Side-chain changes in a minibinder against a bacterial DNA glycosylase

The target was a bacterial mismatch-specific DNA-glycosylase.

Target sequence: MLDDILDHHLNIVFCGTAAGAVSAKRNQYYAGPGNKFWPTLYKIGLTPRLLSPSEYRSVGQYGIGLTDVVKGQSGSDADIDFKSSNPQVLREKMLHYQPKILAFNGKKSAQVFLGKTRIALGLQTDMIGKTQLVVLPSTSGAANGFWQESTWFELAGLLDI

Starting binder sequence: MRRLTSSEYYERRARRMLRRARARGASSSELRAIRAAVRRFEKASSEDEKARIIYEFREAFRRLFR

Structure prediction before any mutation:
Amino acid sequence: MLDDILDHHLNIVFCGTAAGAVSAKRNQYYAGPGNKFWPTLYKIGLTPRLLSPSEYRSVGQYGIGLTDVVKGQSGSDADIDFKSSNPQVLREKMLHYQPKILAFNGKKSAQVFLGKTRIALGLQTDMIGKTQLVVLPSTSGAANGFWQESTWFELAGLLDI
Amino acid sequence: MRRLTSSEYYERRARRMLRRARARGASSSELRAIRAAVRRFEKASSEDEKARIIYEFREAFRRLFR
């Protein structure tokens, strides 16, 4: 079971739908072999080096948090029972910690959280208090056909403000 | 907005950060260091080097913003 990495004063919290099968098995965020999360954080300048998934607990020192919309389940989006999820739990966590940005790693996590059937990539008009919401293309290897690195670079630009 | 290459994103970020440093009253020595970092981005030959430079620059620059 993957615990949240949350604290006060974070610049950004990344939020997936649920842990993938490999990540759940290894108890490490974004540990699947094709997942682009860790290389992408490094490439856009959010971490000082390429972190391995085993180092996920240390991201707080870089102003980064990690969570998922659905806790207690794992696998692909097709494996998840979304009707049992409670997005209000995540909303309350964000109101408590108030990161500058909550970034959804994939449209599905954002759709589930916001209760929307369609959602555009990028900065959203929705907010949680002062926390801005951003929707990113998923880093999962299963989502390679939809990968847009430019959206991740645009996210980094928002943090430079 | 048109899609930019990663190199174009790095260069835009560096120039924007330099402009903001001037607006926030960075000293002449701070501005020289920032300009030197911009030249490093422009001359960098690999993605790894660009990423490292952007992280270092971002961290050094963070002190100038609230």

All structures and binding effects here are model predictions, and experiments might show something different.

Step 1. Changing Arg20 to Tyr in the binder's first helix was predicted to disfavor binding. Arg20 had lain against the target's Ile161 and hydrogen-bonded to the backbone of Asp160 and Ile161. The variant could not be placed reliably on the target, but a stiff ring probably could not replace arginine's long reach and several hydrogen-bond donors. The starting design remained our reference, the best design so far.

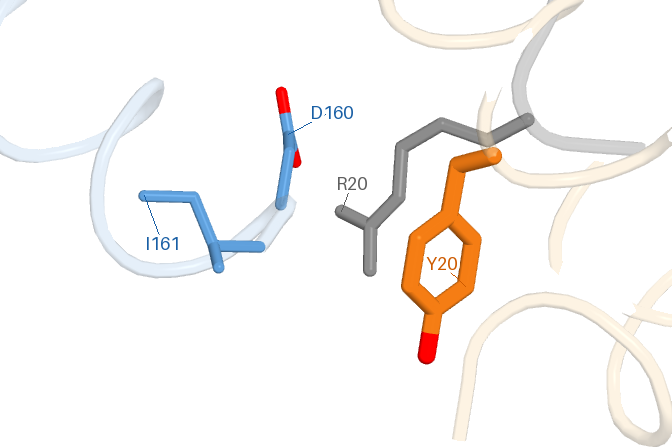
Arg20 to Tyr, laid onto the earlier pose near target Asp160 and Ile161, with the old side chain gray, the new one orange and target residues blue. Here and below, any dashes link polar atoms that lie close in one sampled model; the description keeps to bonds found in a majority of the models.

Step 2. Compared with the reference, the binder carrying Arg20 to Lys and Arg58 to Tyr showed a loss of predicted affinity. Arg58, in the third helix, had formed a salt bridge with the target's Asp160, which tyrosine cannot do. With two changes and no dependable pose, we could not divide the blame, and neither was kept.

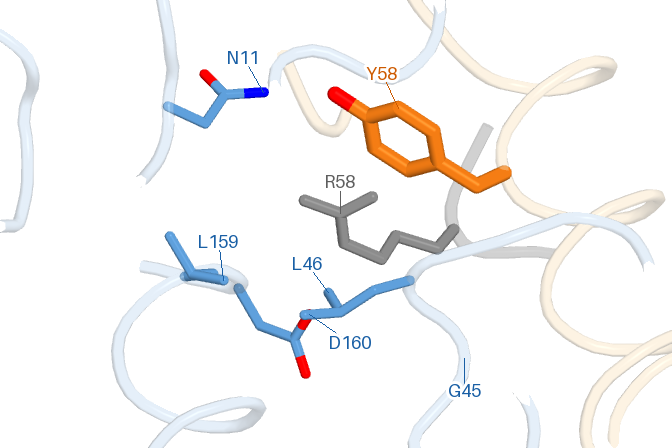
Arg58 to Tyr, laid onto the earlier pose near target Gly45, Leu46, Leu159 and Asp160.

Step 3. Once Arg16 was changed to His in the first helix, the binder was predicted to be neither tighter nor weaker. Arg16 had only grazed the target's Gly157, so perhaps there was little to lose, although the variant's placement was uncertain. The reference stayed as it was.

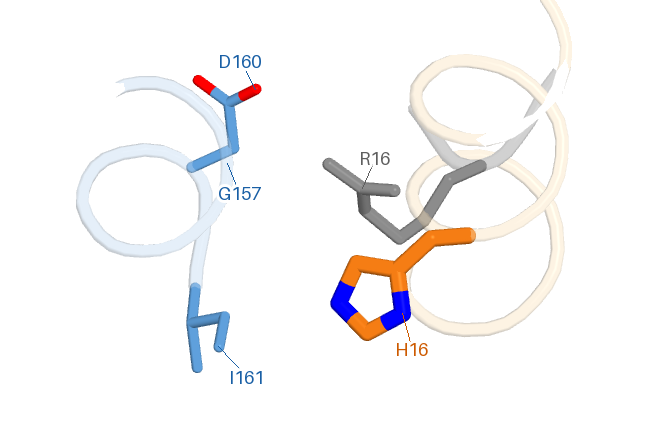
Arg16 to His, with target Gly157, Asp160 and Ile161.

Step 4. The variant with Arg13 to Ala, in the first helix, gave a predicted gain in affinity. Arg13 had looked useful: it hydrogen-bonded to the backbone of the target's Ile44, touched Ala156 and formed a salt bridge with Asp160. Alanine merely brushed Asp160. However, the binder's Arg58 now took over the bond to Ile44, its Tyr10 settled against the target's Lys43, and its Arg52 bonded to the target's Tyr42. Removing a bulky residue may have let the others fit better. This became the reference.

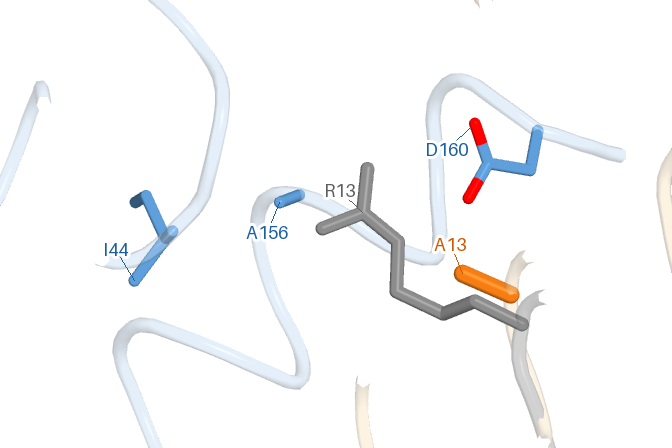
Arg13 to Ala, with target Ile44, Ala156 and Asp160.

Step 5. Changing Arg52 to Pro in the binder's third helix was predicted to disfavor binding. Proline still rested against the target's Tyr42 but could not make arginine's hydrogen bond to it. The binder's Arg16 also lost a salt bridge with the target's Asp160, and its Arg58 lost a bond to the backbone of the target's Gly45. These polar losses might account for the result, and the reference kept Arg52.

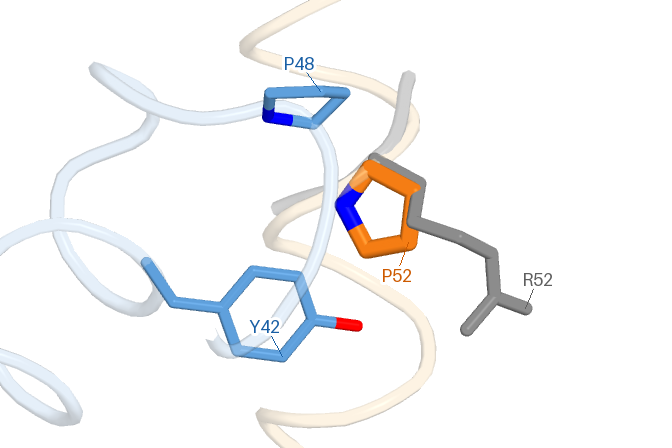
Arg52 to Pro, with target Tyr42 and Pro48.

Step 6. Against the reference, the binder carrying Glu47 to Asp in the third helix showed a gain in predicted affinity. Glutamate had formed a salt bridge with the target's Lys43, which the shorter aspartate hardly reached in this model. Elsewhere, the binder's Arg3 gained a hydrogen bond to the target's Ser150. The local contacts did not explain the improvement. Asp47 was carried forward.

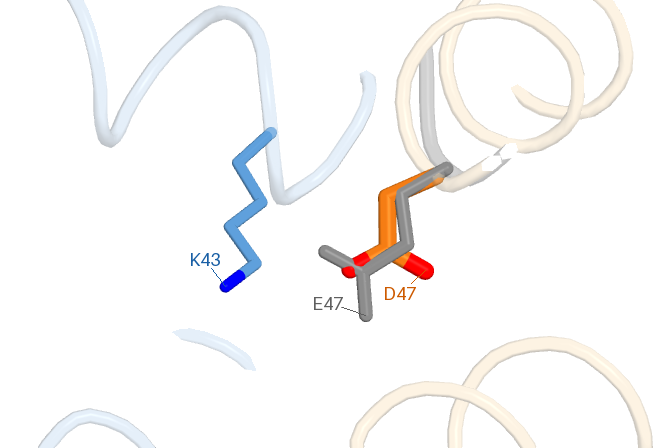
Glu47 to Asp, with target Lys43.

Step 7. With Arg20 to Lys introduced on its own, the binder was predicted to become weaker. Arginine had lain along the target's Asp160 and Ile161 and bonded to the backbone of both. Lysine kept only the bond to Ile161, and the binder's Arg3 lost its bond to the target's Ser150. Taken with the tyrosine variant, this suggested that the site suited arginine's broad guanidinium group, and that positive charge alone was not enough. Arg20 stayed.

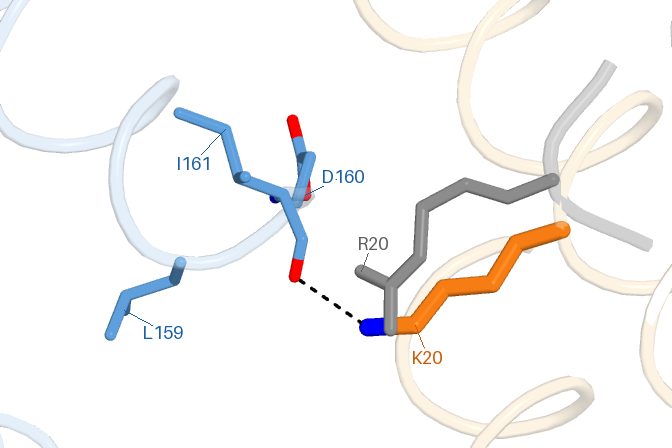
Arg20 to Lys, with target Leu159, Asp160 and Ile161.

Step 8. The variant combining Met17 to Ile in the first helix with Arg52 to Pro in the third gave a predicted gain in affinity. Ile17 touched the target's Asp160 as methionine had, and Pro52 touched the target's Tyr42 as arginine had. The binder's Arg3 lost its bond to the target's Ser150, so the contacts offered no clear explanation. Proline had been unfavorable in step 5, but in that reference Arg52 had a hydrogen bond to lose, and here it had none. Since Ile17 was not tried alone, neither change could take the credit. Both entered the reference.

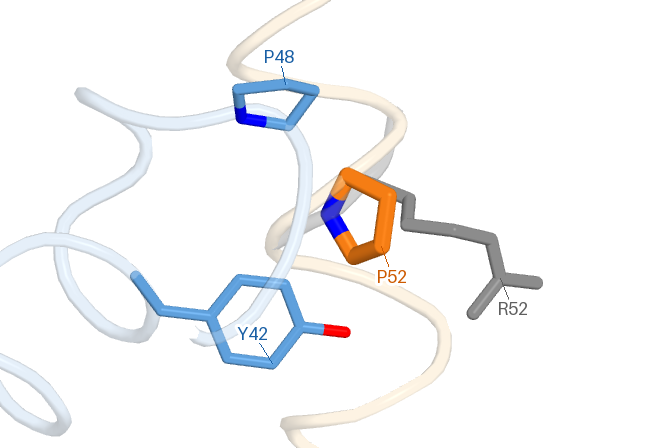
Arg52 to Pro, with target Tyr42 and Pro48.

Step 9. Changing Tyr9 to Gln in the binder's first helix was predicted to disfavor binding strongly. Tyrosine had spread across the target's Ser150, Phe153 and Glu154 and hydrogen-bonded to Glu154. Glutamine retained only the contact with Phe153. The binder's Ala51 gained contact with the target's Tyr42, while its Arg58 lost the bond to the target's Gly45. A flexible amide seemed a poor substitute for a broad ring on this helical surface, and Tyr9 stayed.

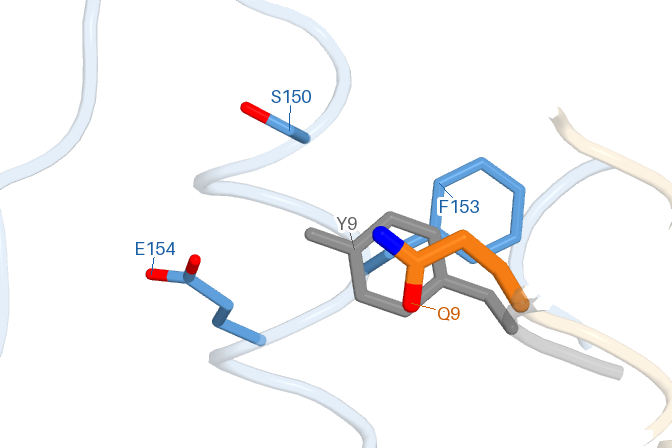
Tyr9 to Gln, with target Ser150, Phe153 and Glu154.

Step 10. Relative to the reference, the binder carrying Pro52 to Ser showed a loss of predicted affinity. Serine traded proline's nonpolar contact with the target's Tyr42 for a hydrogen bond to the same residue. Both proline and the earlier arginine had lain against that tyrosine, so the surface contact may have been worth more than a small polar group's bond. Pro52 was retained.

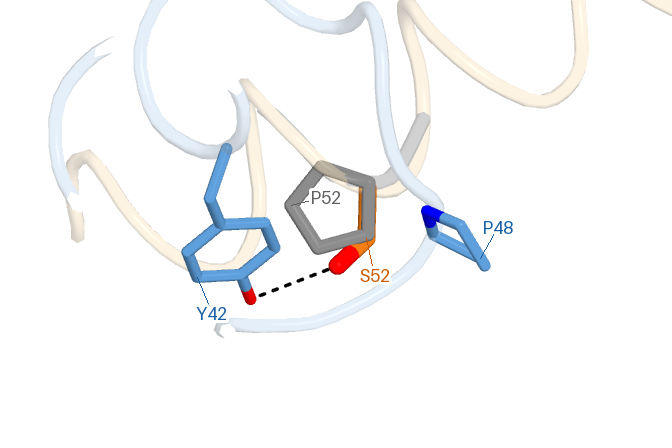
Pro52 to Ser, with target Tyr42 and Pro48.

Step 11. Once Tyr10 to Gln and Ala13 to His were introduced together in the first helix, the binder was predicted to be much weaker. Tyr10 had bonded to the backbone of the target's Lys43 and nestled against Lys43 and Phe153, while Ala13 sat at the fringe of the target's Asp160. No trustworthy pose emerged. Losing the ring or crowding position 13 could each have contributed, and both changes were dropped.

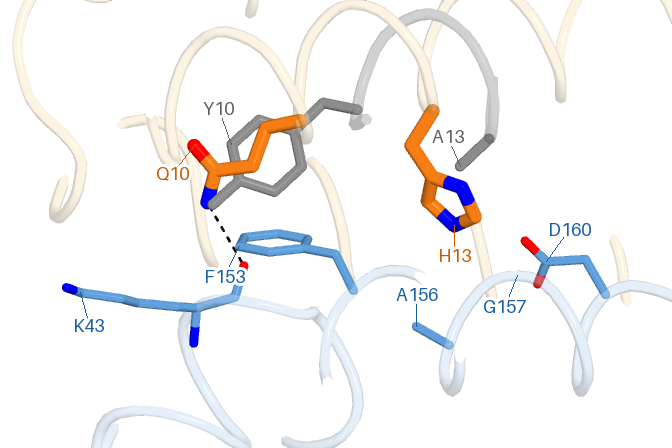
Tyr10 to Gln and Ala13 to His, with target Lys43, Phe153, Ala156, Gly157 and Asp160.

Step 12. The variant with Ala21 to Val, in the first helix, gave a large predicted gain in affinity. Neither residue made lasting contact with the target, so the interface contacts did not explain it. The larger hydrophobic side chain might have steadied the binder's own helices next to Arg20, but that was only a guess. This became the reference.

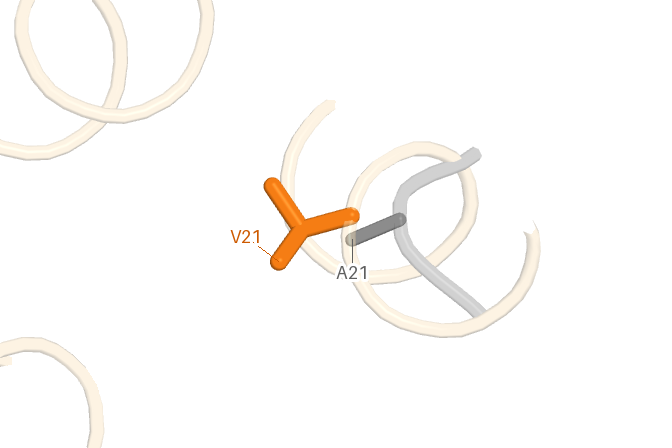
Ala21 to Val, with no target residue near enough to be drawn.

Step 13. Changing Tyr9 to Leu in the binder was predicted to disfavor binding strongly. Leucine still touched the target's Ser150 and Phe153 but lost both the contact and the hydrogen bond with Glu154. The binder's Arg3 and Ser6 found new hydrogen bonds, while its Ser6, Arg16 and Tyr55 lost contact with the target's Phe153, Asp160 and Tyr62, respectively. Both glutamine and leucine had now failed to engage Glu154, suggesting that the site needed tyrosine's ring and hydroxyl together. Tyr9 stayed.

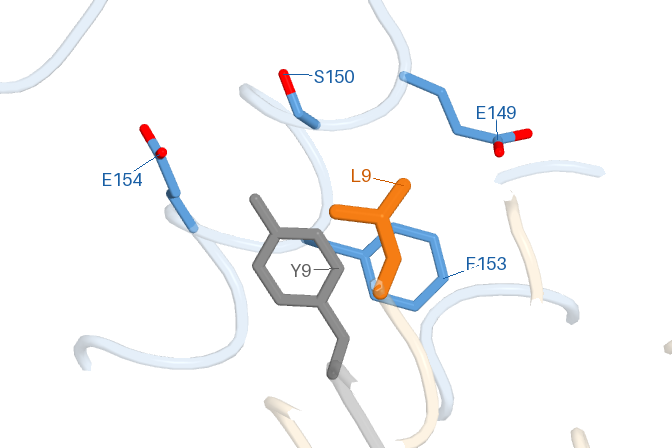
Tyr9 to Leu, with target Glu149, Ser150, Phe153 and Glu154.

Step 14. Compared with the reference, the binder carrying Tyr10 to Gln alone showed a loss of predicted affinity. Glutamine preserved the hydrogen bond to the backbone of the target's Lys43 but gave up the contact with Phe153. New contacts from the binder's Ser6, Ala51 and Ile54 did not make up the difference. That pointed to the ring's fit against Phe153 as the missing element, and Tyr10 was kept.

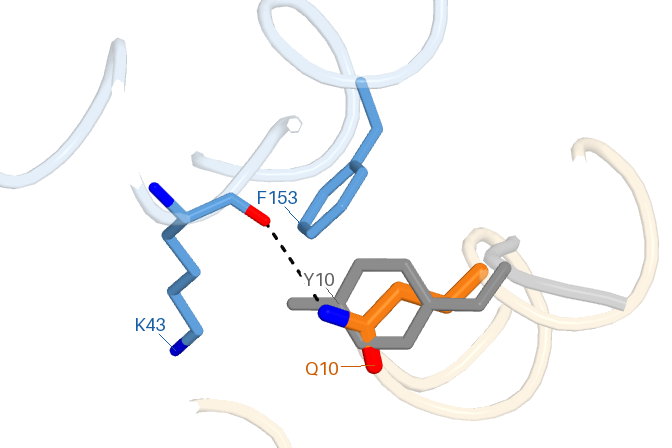
Tyr10 to Gln, with target Lys43 and Phe153.

Step 15. With Phe41 to Ile in the second helix and Ala51 to Ser in the third, the binder was predicted to become much weaker. Position 41 had no persistent target contact before or after. Ser51 stayed against the target's Lys43 and added a bond to the backbone of Tyr42. The binder's Asp47 gained contact with Lys43, but its Asp48 lost its own backbone bond to Tyr42. Either that exchange or a disturbance within the binder's fold could have been responsible. Neither change was kept.

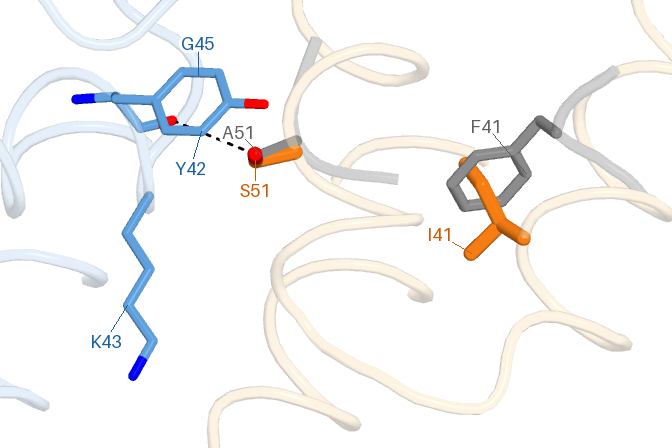
Ala51 to Ser and Phe41 to Ile, with target Tyr42, Lys43 and Gly45.

Step 16. The variant with Tyr10 to Asp gave a large predicted loss of affinity. Its position on the target was uncertain, so we could reason only from the chemistry. A short, charged aspartate has no ring to offer the target's Phe153 and normally cannot donate tyrosine's hydrogen bond to the backbone of Lys43. The reference was unchanged.

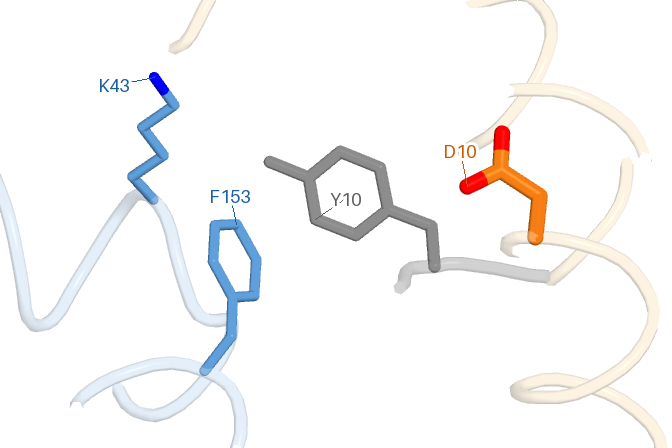
Tyr10 to Asp, laid onto the earlier pose near target Lys43 and Phe153.

Step 17. Changing Ile54 to Leu in the binder's third helix was predicted to disfavor binding. A glancing contact with the target's Gly45 gave way to an equally faint one with Ile44, and the binder's Asp47 gained contact with the target's Lys43. These small shifts did not account for the loss. Ile54 stayed.

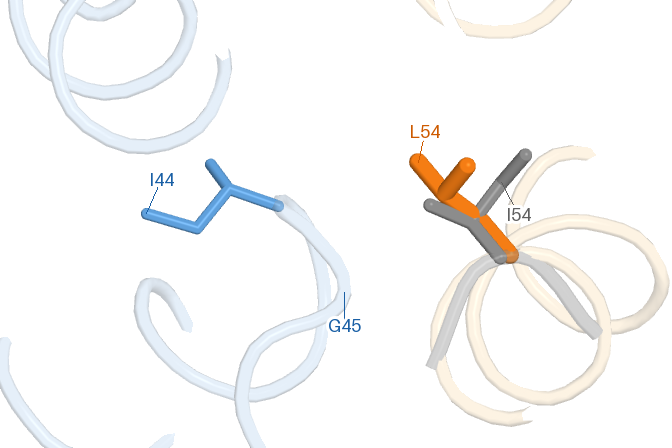
Ile54 to Leu, with target Ile44 and Gly45.

Step 18. Against the reference, the binder carrying Ala13 to Lys showed a large loss of predicted affinity. Alanine had only skimmed the target's Asp160. A lysine might have paired with that acid, but the variant yielded no reliable pose. Arginine, histidine in a double change, and now lysine had all fared worse than alanine, which suggested that there was little room here. Ala13 was retained.

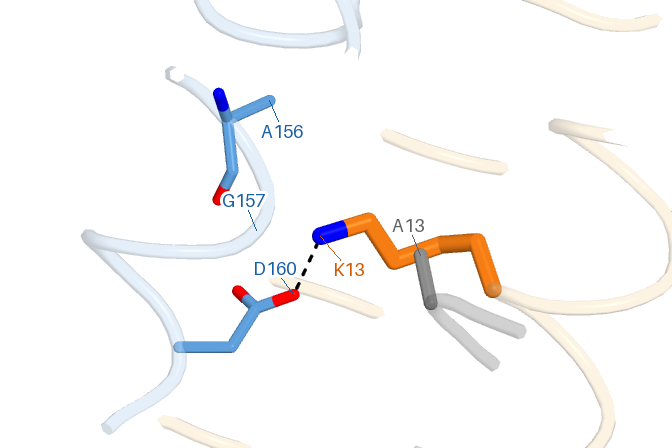
Ala13 to Lys, with target Ala156, Gly157 and Asp160.

Step 19. Once Tyr10 was changed to Arg, the binder was predicted to be much weaker. Like glutamine, arginine kept the bond to the backbone of the target's Lys43 and lost the contact with Phe153. The binder's Asp47 also lost a salt bridge with Lys43, which it had been making in this reference, and new contacts from its Ser6 and Phe61 did not compensate. All three replacements for Tyr10 were thus consistent with a need for the aromatic ring, and tyrosine stayed.

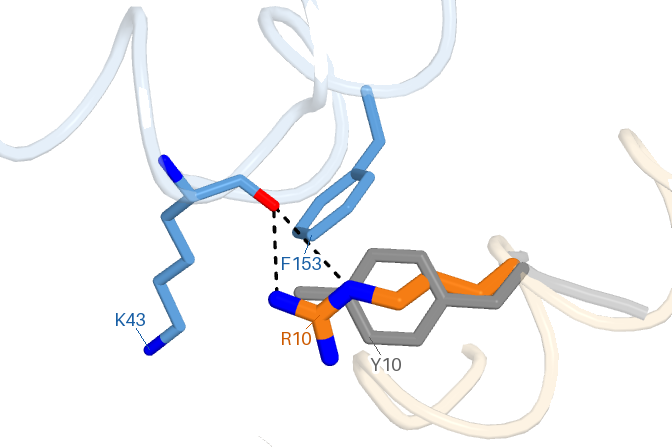
Tyr10 to Arg, with target Lys43 and Phe153.

The best design overall was the one from step 12, carrying Arg13 to Ala, Met17 to Ile, Ala21 to Val, Glu47 to Asp and Arg52 to Pro. It was predicted to bind far better than the starting design, and its interface was modelled with confidence.

Final binder sequence: MRRLTSSEYYERAARRILRRVRARGASSSELRAIRAAVRRFEKASSDDEKAPIIYEFREAFRRLFR

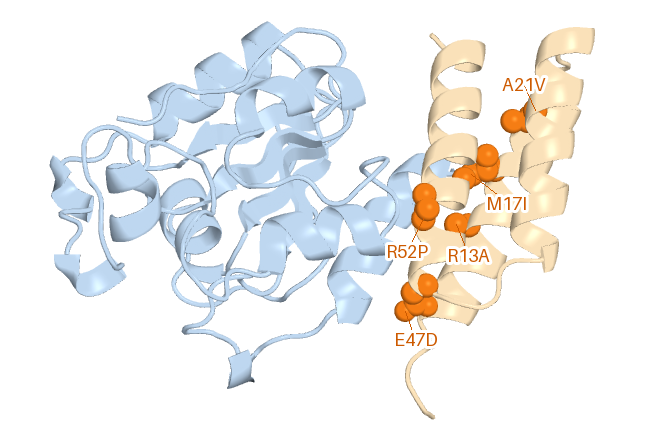
The whole final complex, with the target pale blue, the binder pale orange and the side chains that differ from the start as orange spheres.

So what did this target want from a binder? The predictions favored two tyrosines on the first helix, both against the target's Phe153, with Tyr9 bonding to the target's Glu154 and Tyr10 to the backbone of its Lys43. They also favored arginine at binder position 20, reaching the backbone at the target's Ile161. The binder's Arg16 and Arg58 both formed salt bridges with the target's Asp160, though Arg16 had been replaceable early on and Arg58 was never changed alone.

On the binder's third helix, the favored design placed Asp47 and a small Ala51 at the target's Lys43, with Pro52 and the backbone of Asp48 at its Tyr42. The binder's Tyr55, which was never varied, covered the target's loop from Gly45 to Pro48 and also touched its Tyr62. The predictions further favored alanine at binder position 13, valine at 21 and isoleucine at 54, although these made little or no contact. Ile17 and Pro52 improved the design only when introduced as a pair.

The predictions argued against replacing Tyr9, Tyr10 or Arg20, against a long, charged side chain at position 13, and against trading the contact at position 52 for a serine hydrogen bond. An extra hydrogen bond or salt bridge was not in itself a sign of better predicted binding.